# Reading an antibody interface with a FeoA-like domain

The starting design is an antibody Fv of 223 residues, set against the ferrous iron transporter FeoA-like domain-containing protein of an unclassified Sulfurovum. All structures and binding outcomes here are computed, and none has been checked by experiment.

Target (possibly one domain of the protein): MSIVDMNIGEKAKVVDIHAQKDLKLRLQSLGLTRGADIEVRGFAIGKQNVELLVDDTLVGLRQTEMKLIEVQKVER

Starting design: VH: QVQLQESGAEVMKPGASVKISCKATGYTFTDYYMEWMKQRPGGGLEYIGEIYLSTGETYYNEKFKGKATFTADTSSNTAYMQLSSLTSEDSAVYYCARRSGGKNYWGQGTTLTVSS VL: DIELTQSPATLSVTPGDSVSLSCRASQSVENDLHWYQQKSHEPPRLLIKYANELQSGIPSRFSGSGSGTDFTLSINSVETEDFGMYFCGQSLDLPRTFGGGTKLEIK

The predicted pose of the binder on its target:
């Protein structure tokens, strides 16, 4: 699944980024590396933007970026 | 038991179009990306592109833009690839594959033969 | 596109031999390099992901090493079921690309 399919408060691990190298490396520099822990802290209206907790850092992404980031949800 | 079942072999004339199906069982279809690959005689693998089955968003290798079109029917858990304007260069085995989610599953392959 | 060059094209060995297969990338793929086995009339099977992560169900005689541009698949004591084609594939960049393959055949 990708970040765009998550709900507020859900946690996941990053699996892959489905982007060309330059964008992929830029997203990874924000801490979105394979195996990284993330939590959805909030969505803007229509999920146009997301606020993510990446480890202990808040990161803002646009919907176009959310759709590129494949995750595996963490079961409770 | 994840399984990807592709449609059967096709023999087509140049200029025609063909639609190859890939039916998924054993997992939640919309949770994953589906990739498509081409393998010509001689063994070389080419990545055609992928579709995210939750949103229908696609990526196409530039070599296959205008050649390949991905669609899906979520009610039947089936992904499709249409190849248009067929030429002899399109003769190959075509695979659907699911690599996302830490696993790697391939369909059995669909052999396409394009001949005059 | 990132080009992957595999060598040798063909490797003829006797069961029990140990072998190494090479994959070289035209630019760094970091660790995003995967190894596949393909037997006649079958789809490829993933052996190793991310350079060195052996997949469940793959015999421990298979191992992978390397990073950046130079990668190696090693098979310790080749068994008769190991003969076939071996491909490397990269997933750092889109489009994904594959090497031309190495044929492992009985001598």
């Amino acid at each position: 699944m990708s970040i765009v399919d998550m709900n507020i408060g859900e946690k996941a691990k990053v699996v892959d980024i489905h982007a060309q190298k330059d964008l992929k490396l830029r997203l990874q520099s924000l801490g979105l590396t394979r195996g990284a822990d993330i939590e959805v802290r909030g969505f803007a209206i229509g999920k146009q933007n997301v606020e993510l907790l990446v480890d202990d850092t808040l990161v803002g992404l646009r919907q176009t970026e959310m759709k590129l980031i494949e995750v595996q949800k963490v079961e409770r | 038991q994840v399984q990807l079942q592709e449609s059967g072999a096709e023999v087509m004339k140049p200029g025609a179009s063909v639609k190859i199906s890939c039916k998924a069982t054993g997992y939640t279809f919309t949770d994953y990306y589906m990739e498509w690959m081409k393998q010509r005689p001689g063994g070389g693998l080419e990545y055609i592109g992928e579709i995210y089955l939750s949103t229908g968003e696609t990526y196409y290798n530039e070599k296959f833009k205008g050649k390949a079109t991905f669609t899906a029917d979520t009610s039947s858990n089936t992904a499709y690839m249409q190849l248009s304007s067929l030429t002899s260069e399109d003769s190959a085995v075509y695979y659907c594959a699911r690599r996302s989610g830490g696993k790697n599953y391939w369909g059995q392959g669909t052999t396409l033969t394009v001949s005059s | 596109d990132i080009e992957l060059t595999q060598s040798p094209a063909t490797l003829s060995v006797t069961p029990g031999d140990s072998v190494s297969l090479s994959c070289r990338a035209s630019q760094s793929v970091e660790n995003d390099l995967h190894w596949y086995q393909q037997k006649s009339h079958e789809p490829p099977r993933l052996l190793i992901k991310y350079a060195n992560e052996l997949q469940s169900g793959i015999p421990s005689r298979f191992s992978g090493s390397g990073s950046g541009t130079d990668f190696t698949l090693s098979i310790n004591s080749v068994e008769t079921e190991d003969f076939g084609m071996y491909f490397c594939g990269q997933s750092l960049d889109l489009p994904r690309t594959f090497g031309g393959g190495t044929k492992l055949e009985i001598k």

Binder residues carry H: for heavy chain or L: for light chain, and target residues have no prefix. Numbering is sequential along each chain.

The heavy chain meets the target's N-terminus (M1, S2, D5) along with D16, H18, K67 and E70. The light chain lies along the H18–Q20 loop and the helix bearing K21 and K24, and also reaches R34. Each trial is made from, and compared with, the best design so far, called the template.

## The basic patch and the N-terminus

Trial 1. L:D32, in CDR-L1, forms a salt bridge with K24. Is L:D32Y predicted to give the target a stronger partner than the template?

Result: No, a far weaker one is predicted, and no reliable pose emerges. Tyrosine brings bulk and no charge, so it probably cannot replace the acid beside this lysine.

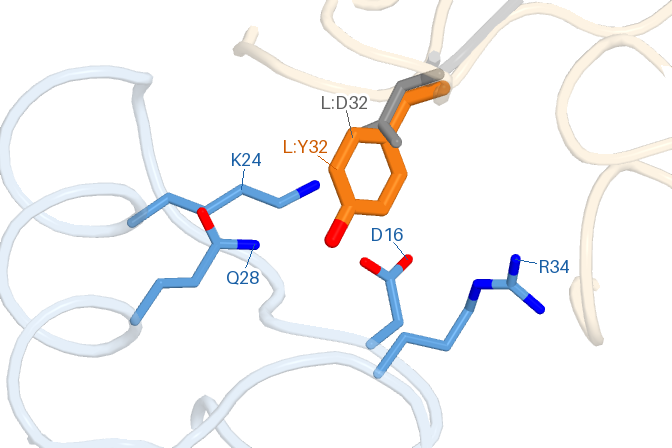
L:D32Y laid onto the template's pose near D16, K24, Q28 and R34, with the old side chain gray, the new one orange and target residues blue. The close-ups each come from a single predicted structure, whose polar contacts are dashed; the discussion ignores those that don't recur across predictions.

Trial 2. H:D31 (CDR-H1) makes a backbone-to-backbone hydrogen bond with M1, and L:Q27 (CDR-L1) hydrogen-bonds to K21. Does H:D31I + L:Q27R bind more tightly in the model?

Result: No, predicted binding is much weaker, and the placement becomes uncertain. Arginine may repel K21, or isoleucine may suit a polar site poorly. The two effects cannot be separated.

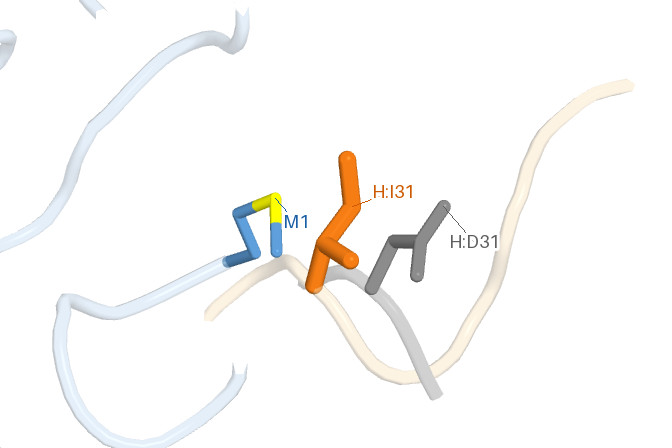
H:D31I laid onto the template's pose beside M1.

Trial 3. L:L94, in CDR-L3, rests against H18, A19 and Q20. Does L:L94V do anything to predicted binding?

Result: Yes, it weakens it. Valine keeps A19 and Q20 but no longer reaches H18, and may simply be too small to cover this loop well.

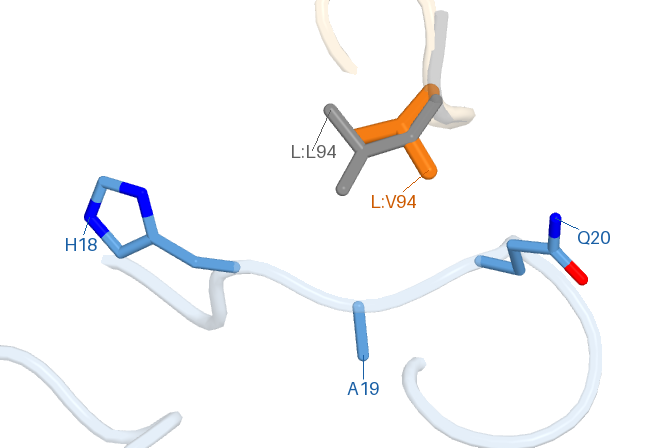
L:L94V beside H18, A19 and Q20.

Trial 4. L:Y50, in CDR-L2, lies against R34. Does the model favor or disfavor complex formation with L:Y50I?

Result: It strongly disfavors it, and finds no convincing pose. An aromatic ring offers arginine a flat face to stack on, which branched isoleucine presumably cannot supply.

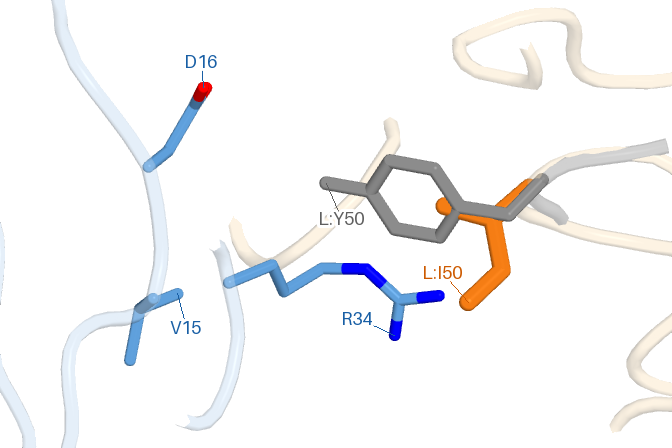
L:Y50I laid onto the template's pose near V15, D16 and R34.

Trial 5. L:D93, in CDR-L3, touches K21 and hydrogen-bonds to its backbone, while L:Y50 covers R34. Is L:Y50R + L:D93N expected to improve or spoil binding?

Result: It is expected to spoil it badly, leaving no dependable pose. The pair puts a positive charge beside R34 and removes a negative one beside K21. Either could be responsible.

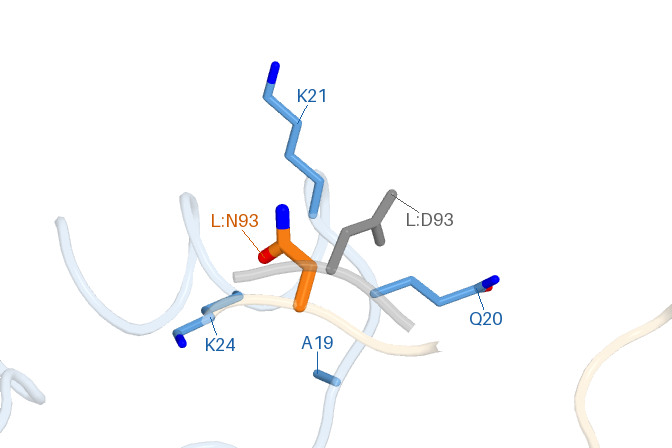
L:D93N near A19, Q20, K21 and K24.

Trial 6. L:L92, in CDR-L3, packs against K21 and K24. Is L:L92T bad news for predicted binding?

Result: Yes, it suffers. Threonine makes a backbone hydrogen bond to K24 but loses the packing. L:D32 switches its salt bridge from K24 to R34, L:E53 lets go of R34, and L:N31 gains a hydrogen bond to it. The lysines' long hydrocarbon stems seem to need a larger, nonpolar neighbor.

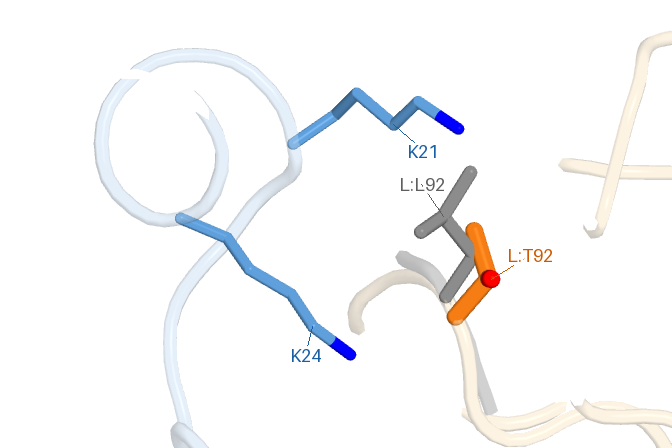
L:L92T beside K21 and K24.

## CDR-H2 and the helical faces

Trial 7. H:Y52, in CDR-H2, packs against M1, S2 and D5, and hydrogen-bonds to D5 and the backbone of S2. Does H:Y52A make a stronger predicted partner?

Result: No, a much weaker one, which the model cannot place reliably. Alanine lacks both ring and hydroxyl, so it probably gives up a main anchor on the N-terminus.

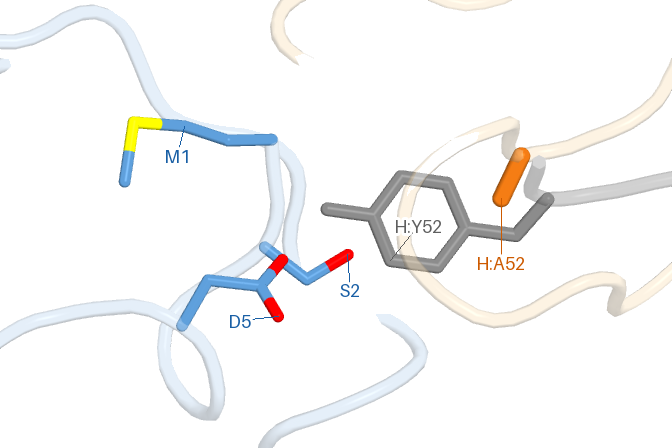
H:Y52A beside M1, S2 and D5.

Trial 8. H:S54, in CDR-H2, hydrogen-bonds to D5, and L:D93 contacts K21. Is H:S54E + L:D93Q predicted to bind more tightly than the template?

Result: No, predicted binding is far weaker, with no trustworthy pose. Glutamate would confront D5 with a like charge, and glutamine removes the acid near K21. Neither is tested alone.

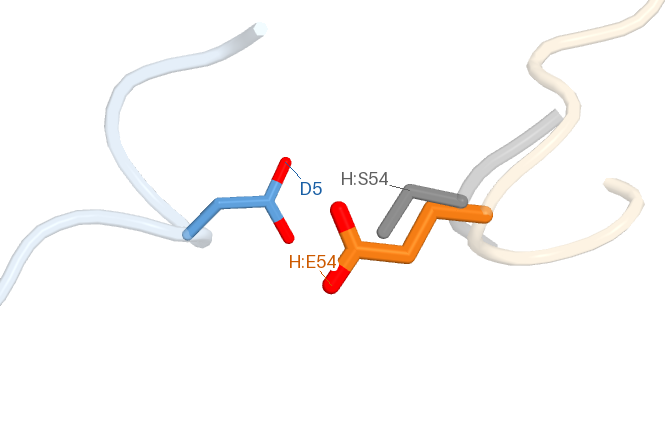
H:S54E laid onto the template's pose beside D5.

Trial 9. L:D32 still pairs with K24 in the template. Does L:D32V do anything to computed binding?

Result: Yes, it weakens it sharply, and the pose is left in doubt. Small valine fares as poorly as large tyrosine, which points to the missing charge more than to size.

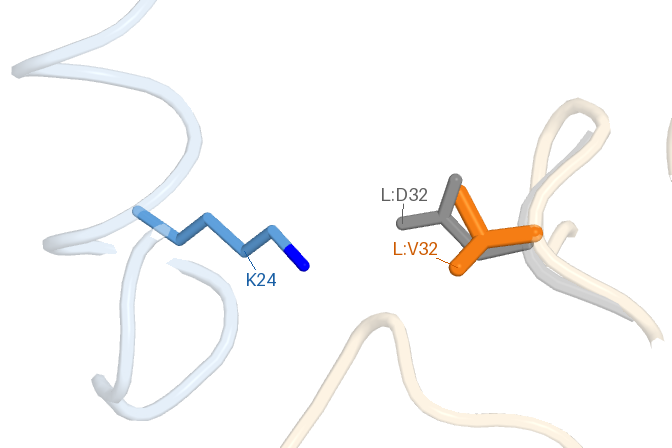
L:D32V laid onto the template's pose beside K24.

Trial 10. L:L92 still lies against K21 and K24. Is complex formation predicted to be favored or disfavored by L:L92F?

Result: Favored, and this variant becomes the template. Phenylalanine keeps both lysines, reaches L25 and adds a backbone hydrogen bond to K24, although L:S28 loses its backbone bond to K21. Threonine makes that K24 bond too, so broader nonpolar packing is the likelier source of the gain.

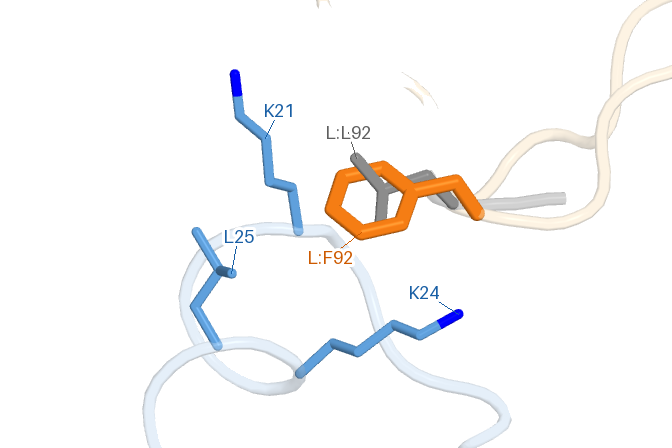
L:L92F beside K21, K24 and L25.

## Around H18 and D16

Trial 11. H:Y33, in CDR-H1, packs against H18 and E70 and hydrogen-bonds to the backbone of K67. Is H:Y33F expected to improve or spoil binding?

Result: It is expected to improve it, and joins L:L92F in the template. The ring keeps its packing while the hydrogen bond disappears. The contacts alone do not explain the gain, though the hydroxyl may cost more to bury than its bond repays.

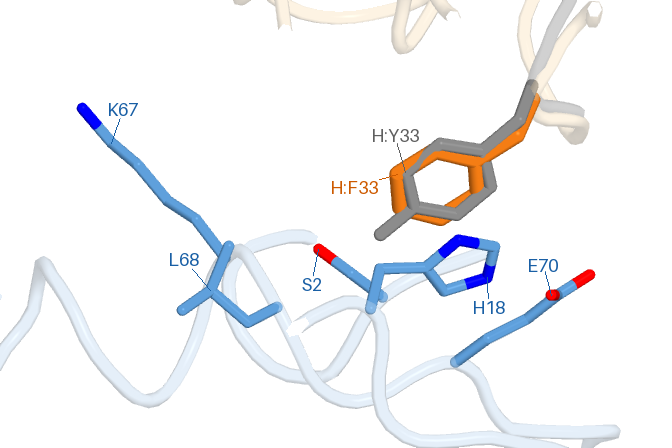
H:Y33F among S2, H18, K67, L68 and E70.

Trial 12. H:R99, in CDR-H3, forms a salt bridge with D16. Is H:R99H bad news for binding in the model?

Result: Yes, predicted binding drops. Histidine, shorter and mostly uncharged, holds no lasting contact with the target. L:R96 picks up D16, and the L:E53 salt bridge to R34 is lost. The substitute pairing apparently does not make up for these losses.

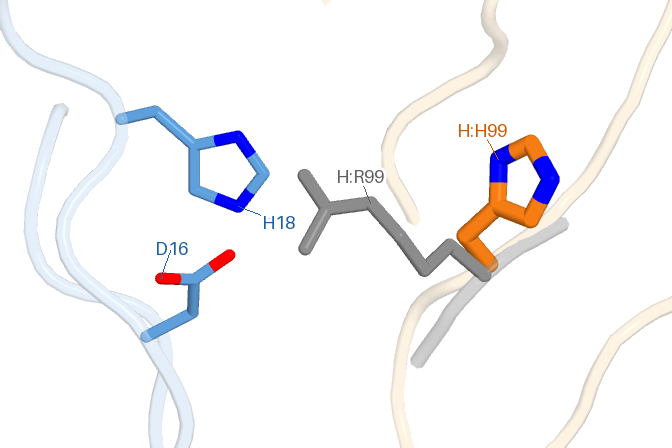
H:R99H near D16 and H18.

Trial 13. L:L94 still spans H18, A19 and Q20. Does L:L94F give the target a stronger predicted partner?

Result: No, a roughly equivalent one, so leucine stays. Phenylalanine touches only Q20, but H:Y59 now packs against L68 and L:E30 hydrogen-bonds to Q28. These gains may offset the lost loop contacts, a compensation not seen with valine.

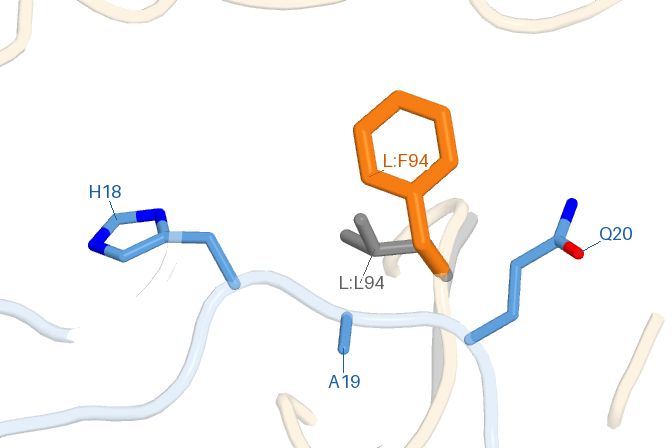
L:L94F near H18, A19 and Q20.

## The N-terminus and the acidic light-chain residues

Trial 14. H:D31 meets M1 backbone to backbone. Does the H:D31E variant bind more tightly in the model?

Result: No, predicted binding is essentially unchanged, and the template stands. The same hydrogen bond persists, plausibly because it does not depend on side-chain length.

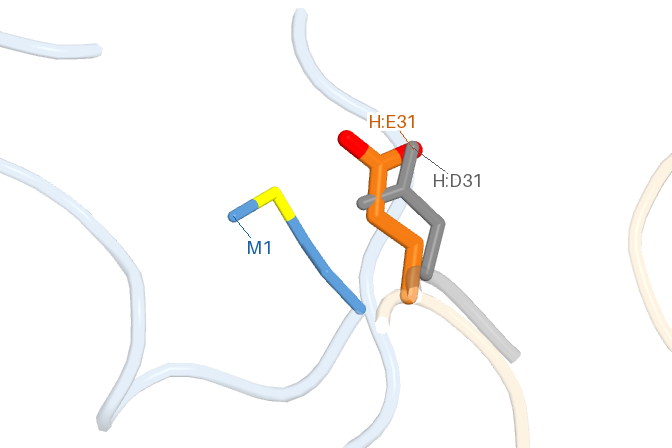
H:D31E beside M1.

Trial 15. L:E53, in CDR-L2, forms a salt bridge with R34. Does L:E53W do anything to predicted binding?

Result: Yes, it weakens it greatly. Tryptophan finds no stable contact, and D16 trades H:R99 for L:R96 as its partner. Losing the acid, adding bulk, or both may unsettle this side of the interface.

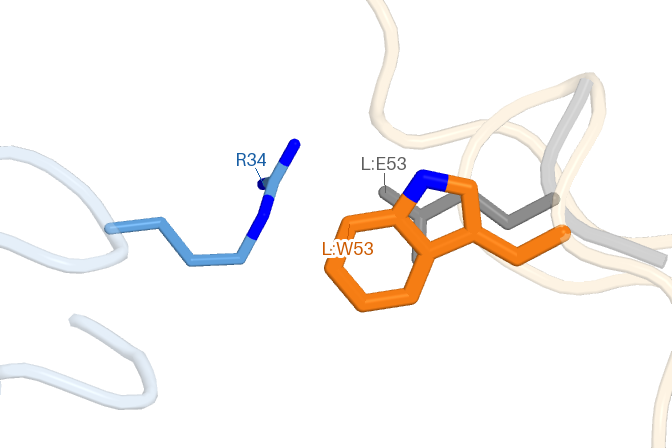
L:E53W near R34.

Trial 16. In CDR-L1, L:E30 only grazes L25 and Q28, while L:D32 pairs with K24. Does the model favor or disfavor complex formation with L:E30Q + L:D32E?

Result: It favors it, and both substitutions enter the template. L:Q30 hydrogen-bonds to Q28, and L:E32 keeps the K24 salt bridge. The gain comes despite like charges drawing close: L:E32 to D16, and framework residue L:K49 to R34. The new bond or the longer acid may help, but neither can be credited alone.

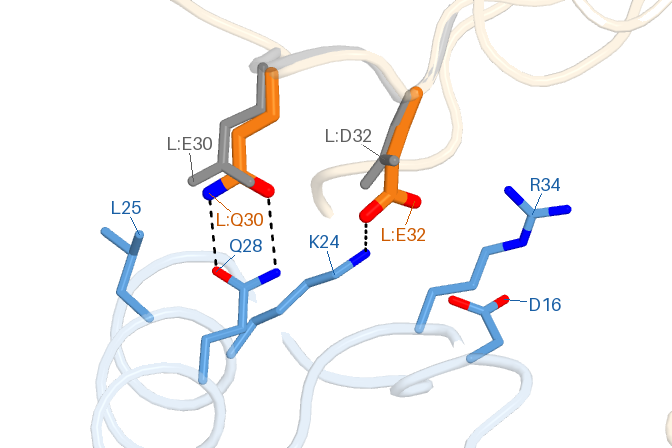
L:E30Q + L:D32E among D16, K24, L25, Q28 and R34.

## What this target wants

The best design carries H:Y33F + L:E30Q + L:D32E + L:L92F. It has a confidently modelled interface and is predicted to bind far better than the starting design.

Final design: VH: QVQLQESGAEVMKPGASVKISCKATGYTFTDYFMEWMKQRPGGGLEYIGEIYLSTGETYYNEKFKGKATFTADTSSNTAYMQLSSLTSEDSAVYYCARRSGGKNYWGQGTTLTVSS VL: DIELTQSPATLSVTPGDSVSLSCRASQSVQNELHWYQQKSHEPPRLLIKYANELQSGIPSRFSGSGSGTDFTLSINSVETEDFGMYFCGQSFDLPRTFGGGTKLEIK

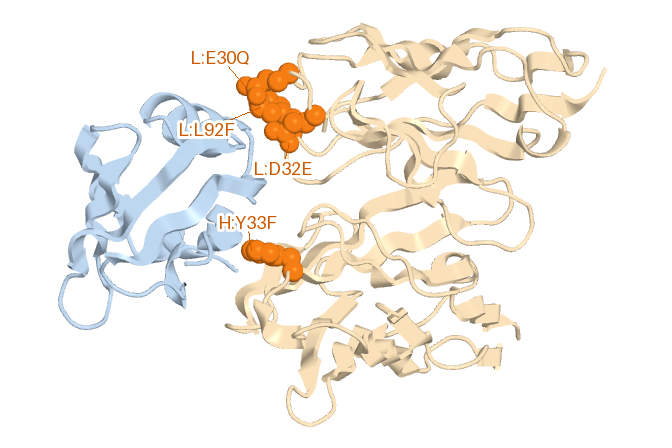
The whole final complex, with the target pale blue, the binder pale orange and side chains that differ from the start as orange spheres.

The predictions favor complementary charges: an acid at L:32 for K24, glutamate at L:53 for R34, and arginine at H:99 for D16. They also favor aromatic rings at particular sites: tyrosine at H:52 on the N-terminus, tyrosine at L:50 against R34, phenylalanine at L:92 across K21, K24 and L25, and phenylalanine at H:33 over H18 and E70.

Leucine and phenylalanine do about equally well at L:94, as do aspartate and glutamate at H:31. Glutamine at L:30 is supported only together with L:D32E. The case for keeping H:S54, L:Q27 and L:D93 also rests on paired substitutions.

The predictions argue against trading a salt bridge for an uncharged side chain, removing the ring at H:52 or L:50, or shrinking L:92 or L:94. Less certainly, they warn against placing a new like charge directly opposite D5, K21 or R34.